# A nanobody against a Ferrimonas DUF2057 domain-containing protein

Target sequence: MKTLFSAMIIATSAFSASAATLSLPSSVWATSLNGEPVSPFASELPIGNGTQVVELRYSELLQLNPEDHEMVTSAPLYLSFNEDGSEQYQLLLPDLEDEQAVRQFAAKPRFTLRSEHGTLTSSQLGLSDMLVAFARMQAQHH

Starting nanobody: QVQLQESGGGLVQPGGSLRLSCAASGTIYSLLFMGWYRQAPGKERELVASIGPKGKTKYAESVEGRFTISRDNVKNTLYLQMNSLKPEDTAMYYCRDFLYKSWGQGTQVTVSS

The site on the target, a DUF2057 domain-containing protein from Ferrimonas, includes strand residues Trp29, Thr31, Leu61, His69 and Met71, and loops around Ser26, Phe41 and Glu67. The nanobody meets it with all three CDRs and part of its framework. Numbering is sequential along each chain, without an antibody scheme.

All structures and binding outcomes here are computed predictions; none comes from an assay. Each mutant is compared with the parent, the best design so far.

## 1. Y29R

Q: Binder Tyr29, in CDR1, packs against target Trp29, Thr31 and Pro40. What does arginine do here?

A: The modelled interface deteriorates sharply, and no reliable pose emerges. A flexible, charged chain probably replaces the ring poorly on this largely nonpolar patch.

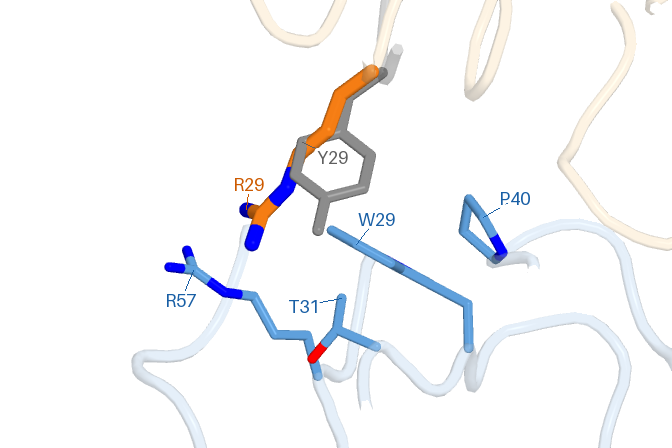
Y29R near target Trp29, Thr31, Pro40 and Arg57, with the old side chain gray, the new one orange and target residues blue. Each close-up shows one of several predicted models, with close polar atoms joined by dashes; the text counts only contacts that most of the models share.

## 2. Y29N

Q: Can asparagine take over binder Tyr29's contacts with target Trp29, Thr31 and Pro40?

A: The mutation is predicted to be deleterious, and the pose is uncertain. A short amide likely covers too little of the patch.

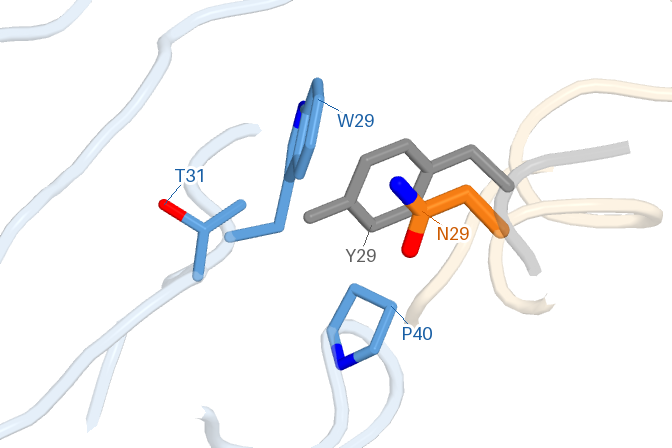
Y29N near target Trp29, Thr31 and Pro40.

## 3. F98Y

Q: Binder Phe98, in CDR3, rests on target Leu61 and Met71. What follows from adding a hydroxyl?

A: The modelled interaction gets weaker. Tyrosine keeps both contacts, but neighboring binder Leu99 loses target Thr73. The polar group may suit these greasy partners poorly and nudge the loop.

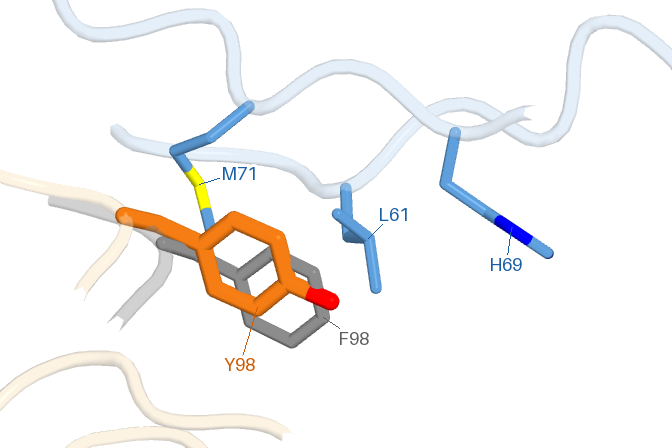
F98Y near target Leu61, His69 and Met71.

## 4. L32P

Q: Binder Leu32, in CDR1, sits against target Trp29, Pro40 and Phe41. How does proline fare?

A: It brings a large predicted loss, with no dependable pose. Proline shortens the side chain and constrains the backbone, either of which could spoil a close fit.

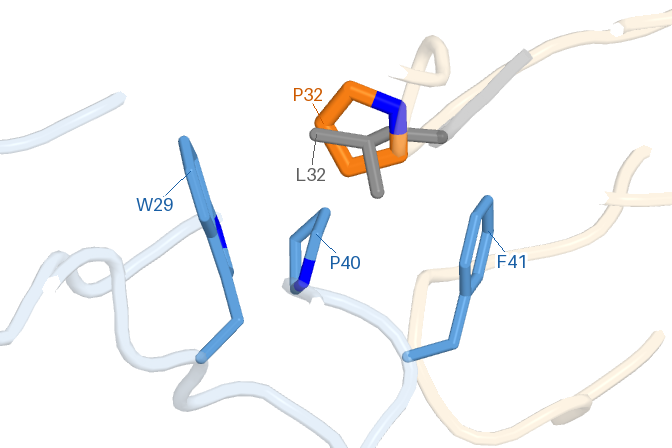
L32P near target Trp29, Pro40 and Phe41.

## 5. K101G

Q: Binder Lys101, in CDR3, has no steady target contact. What happens when it becomes glycine?

A: The modelled interface improves, and this mutant becomes the parent. Glycine makes no steady contact either, so contacts do not explain the result. An effect on loop shape or charge is possible.

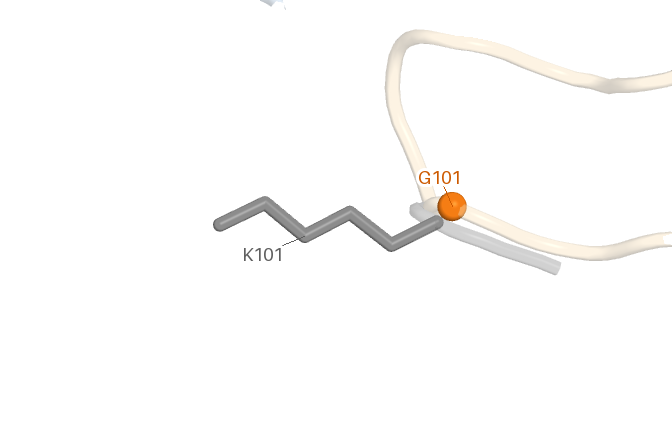
K101G, with no target residue close enough to draw.

## 6. F33I

Q: Binder Phe33, in CDR1, contacts target Trp29, Ser59 and Met71. How does isoleucine compare?

A: It is strongly disfavored by the calculation, which finds no convincing pose. Both residues are hydrophobic, so the ring's reach and flat shape probably matter.

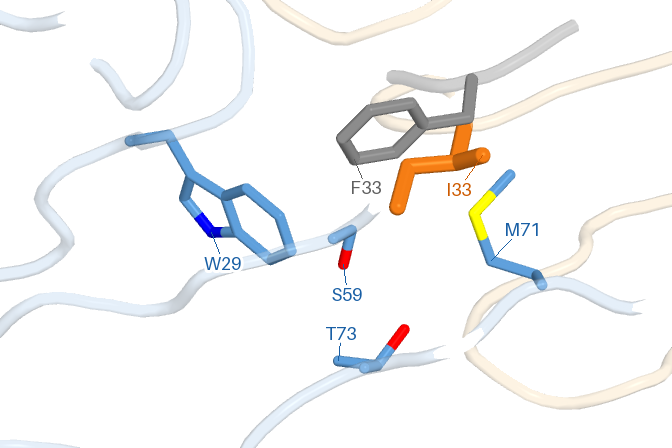
F33I near target Trp29, Ser59, Met71 and Thr73.

## 7. K54L

Q: Binder Lys54, in CDR2, touches target Leu24, Pro25, Ser26 and Ser43 and hydrogen-bonds to the Val28 backbone. What does leucine change?

A: The modelled interaction gets much weaker. Leucine packs against target Leu24, Ser26, Phe41 and Ser43, and binder Pro53 gains target Trp29, but the hydrogen bond is gone. Packing apparently cannot replace a donor here.

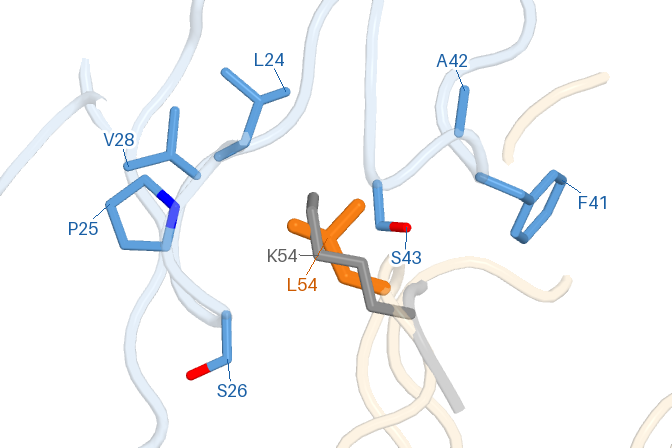
K54L near target Leu24, Ser26, Val28, Phe41 and Ser43.

## 8. L31P

Q: Binder Leu31, in CDR1, only grazes target Phe41. What does proline do in its place?

A: The mutation is predicted to be highly deleterious, leaving the pose unresolved. So faint a contact hardly explains this; proline may distort the loop carrying binder Leu32 and Phe33.

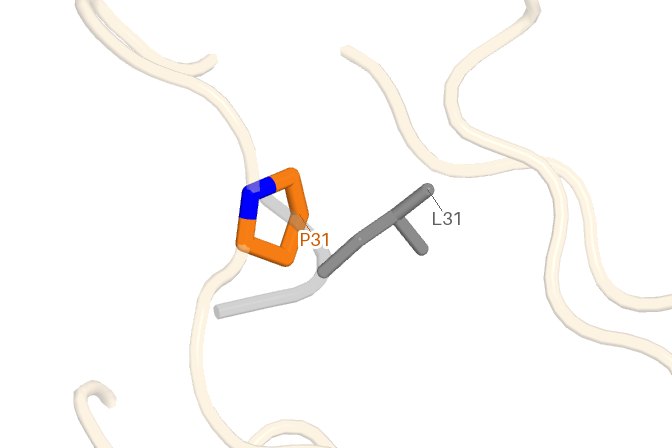
L31P laid onto the parent's pose, with no target residue close enough to draw.

## 9. L32F

Q: How does phenylalanine fare in place of binder Leu32, against target Trp29, Pro40 and Phe41?

A: The modelled interface deteriorates greatly, without a trustworthy pose. Together with the proline result, this suggests a space that fits leucine's size and shape closely.

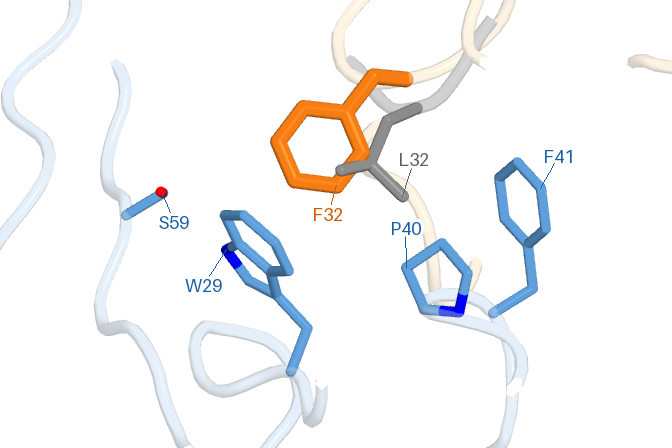
L32F near target Trp29, Pro40, Phe41 and Ser59.

## 10. P53V

Q: Binder Pro53, in CDR2, leans on target Phe41. What is the effect of valine?

A: It gives a predicted gain and joins K101G in the parent. Valine reaches target Trp29 and Pro40 as well as Phe41, although binder Lys54 loses target Leu24 and Pro25. Fuller coverage of the hydrophobic cluster likely outweighs that cost.

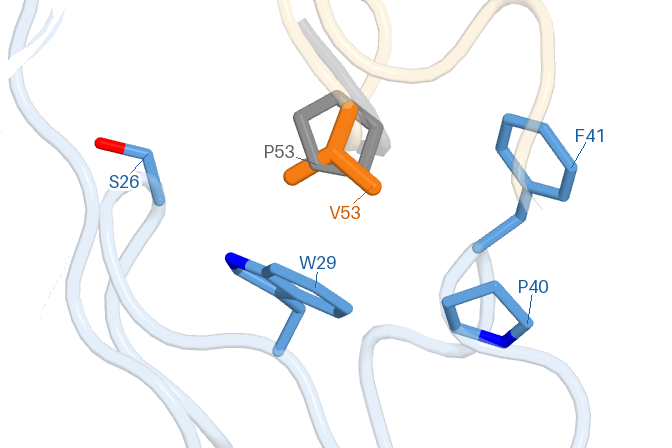
P53V near target Ser26, Trp29, Pro40 and Phe41.

## 11. Y29H

Q: Binder Tyr29 now packs against target Thr31 and Pro40. What happens with histidine's ring?

A: The calculation disfavors it. Histidine holds no steady contact, and binder Leu99 loses target Trp29. Like arginine and asparagine, it probably lacks the broad hydrophobic face this patch needs.

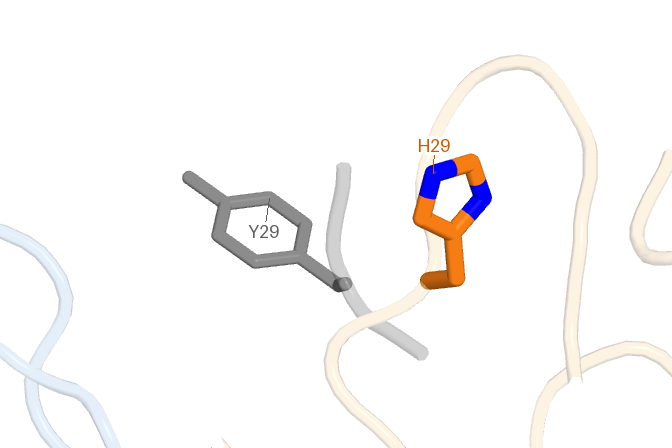
Y29H, with the parent laid onto the mutant's pose and no target residue close enough to draw.

## 12. F98V

Q: Binder Phe98 still covers target Leu61 and Met71. How does valine do there?

A: The predicted loss is large, and no pose is well supported. Valine is nonpolar but probably too short to span both partners.

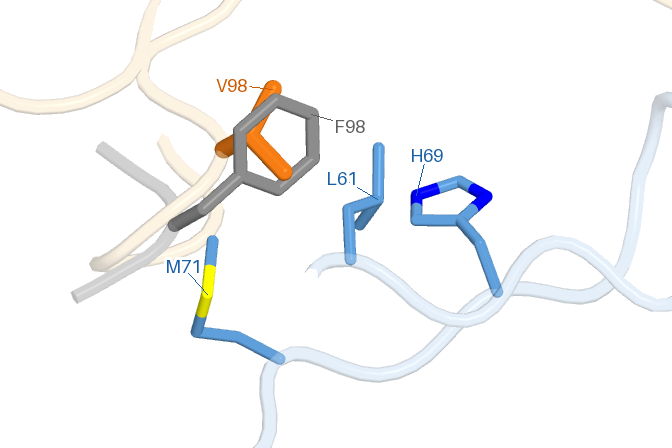
F98V near target Leu61, His69 and Met71.

## 13. F98D

Q: What if aspartate replaces binder Phe98 against target Leu61 and Met71?

A: The modelled interaction becomes far weaker, with aspartate only brushing either residue. Binder Tyr37 and Leu47 lose target His69, and binder Tyr29 loses target Thr31. Binder Glu46 and Leu47 instead meet target Pro66, with Leu47 also reaching Gln63. A small, charged group on a hydrophobic patch seems to shift the whole binder.

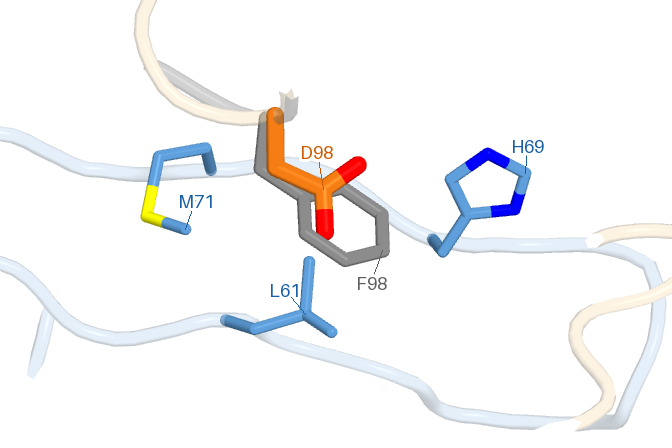
F98D near target Leu61, His69 and Met71.

## 14. K54W

Q: Binder Lys54 now touches target Ser26, Ala42 and Ser43, keeping its bond to the Val28 backbone. How does tryptophan compare?

A: It is heavily disfavored by the calculation and yields no credible pose. Tryptophan has a hydrogen-bond donor, but its bulk may keep that donor from the target backbone.

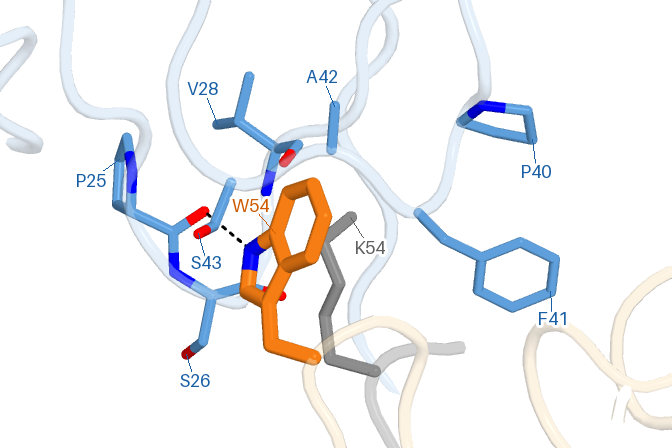
K54W near target Ser26, Val28, Ala42 and Ser43.

## 15. K54L

Q: With Val53 alongside, what does leucine do in place of binder Lys54, which contacts target Ser26, Val28, Ala42 and Ser43?

A: Again the predicted loss is large, this time with no settled pose. The missing donor remains the likely cause.

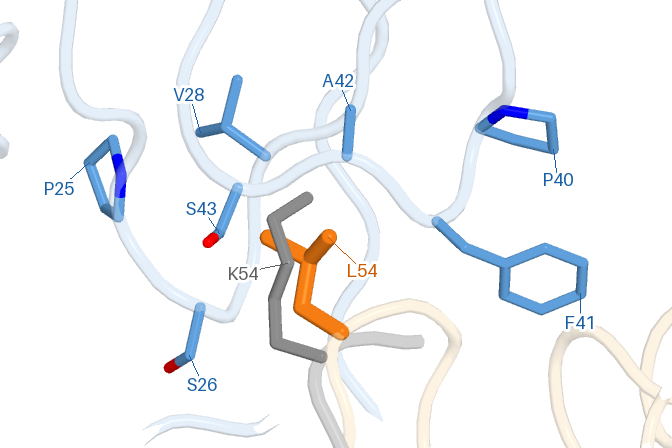
K54L near target Ser26, Val28, Phe41, Ala42 and Ser43.

## 16. K54H

Q: How does histidine fare in place of binder Lys54, bonded to the target Val28 backbone beside Ser26, Ala42 and Ser43?

A: The mutation is predicted to be beneficial and is kept. Histidine hydrogen-bonds to the backbone of target Pro25, Val28 and Phe41 and packs against Ser26 and Ser43. Binder Arg96 also gains a bond to the target His69 backbone. A compact ring that can both donate and accept hydrogen bonds seems well matched to this niche.

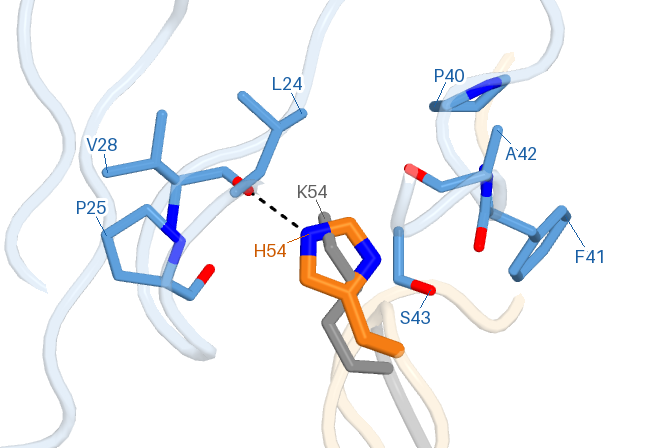
K54H near target Pro25, Val28, Phe41 and Ser43.

## What this target wants

The best design carries P53V/K54H/K101G and is predicted to bind far better than the start, with a confidently modelled interface.

Final nanobody: QVQLQESGGGLVQPGGSLRLSCAASGTIYSLLFMGWYRQAPGKERELVASIGVHGKTKYAESVEGRFTISRDNVKNTLYLQMNSLKPEDTAMYYCRDFLYGSWGQGTQVTVSS

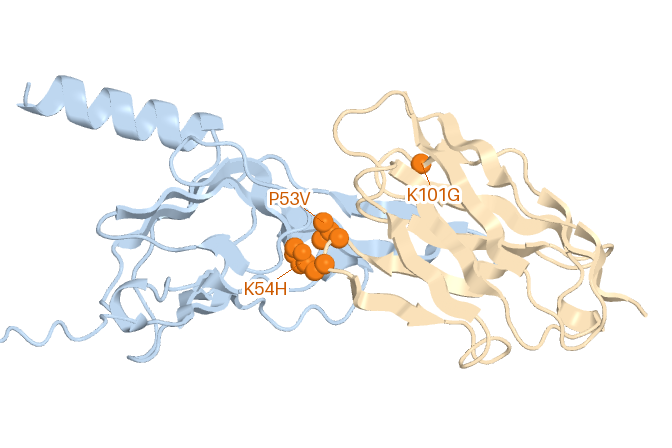
The final complex, with the target pale blue, the binder pale orange and side chains that differ from the start as orange spheres.

The predictions favor well-fitted hydrophobic side chains around target Trp29, Pro40 and Phe41: binder Leu32, Val53 and the ring of Phe33, with Tyr29 covering target Thr31 and Pro40. Target Leu61 and Met71 prefer a plain phenyl ring at binder position 98. The target backbone around Val28 calls for a donor of modest bulk at binder position 54, where histidine does best. Glycine is favored over lysine at binder position 101, for reasons the contacts leave open.

Polar contacts complete the model. Binder Tyr37 hydrogen-bonds to target His69, binder Arg45 to the target Glu67 backbone, and binder Arg96 forms a salt bridge with target Asp68. Binder Glu44 lies near the like-charged target Glu67. None of these binder positions is tested by mutation.

In the binder, the predictions argue against proline at 31 or 32, phenylalanine at 32, smaller or more polar replacements for the rings at 29, 33 and 98, and leucine or tryptophan at 54.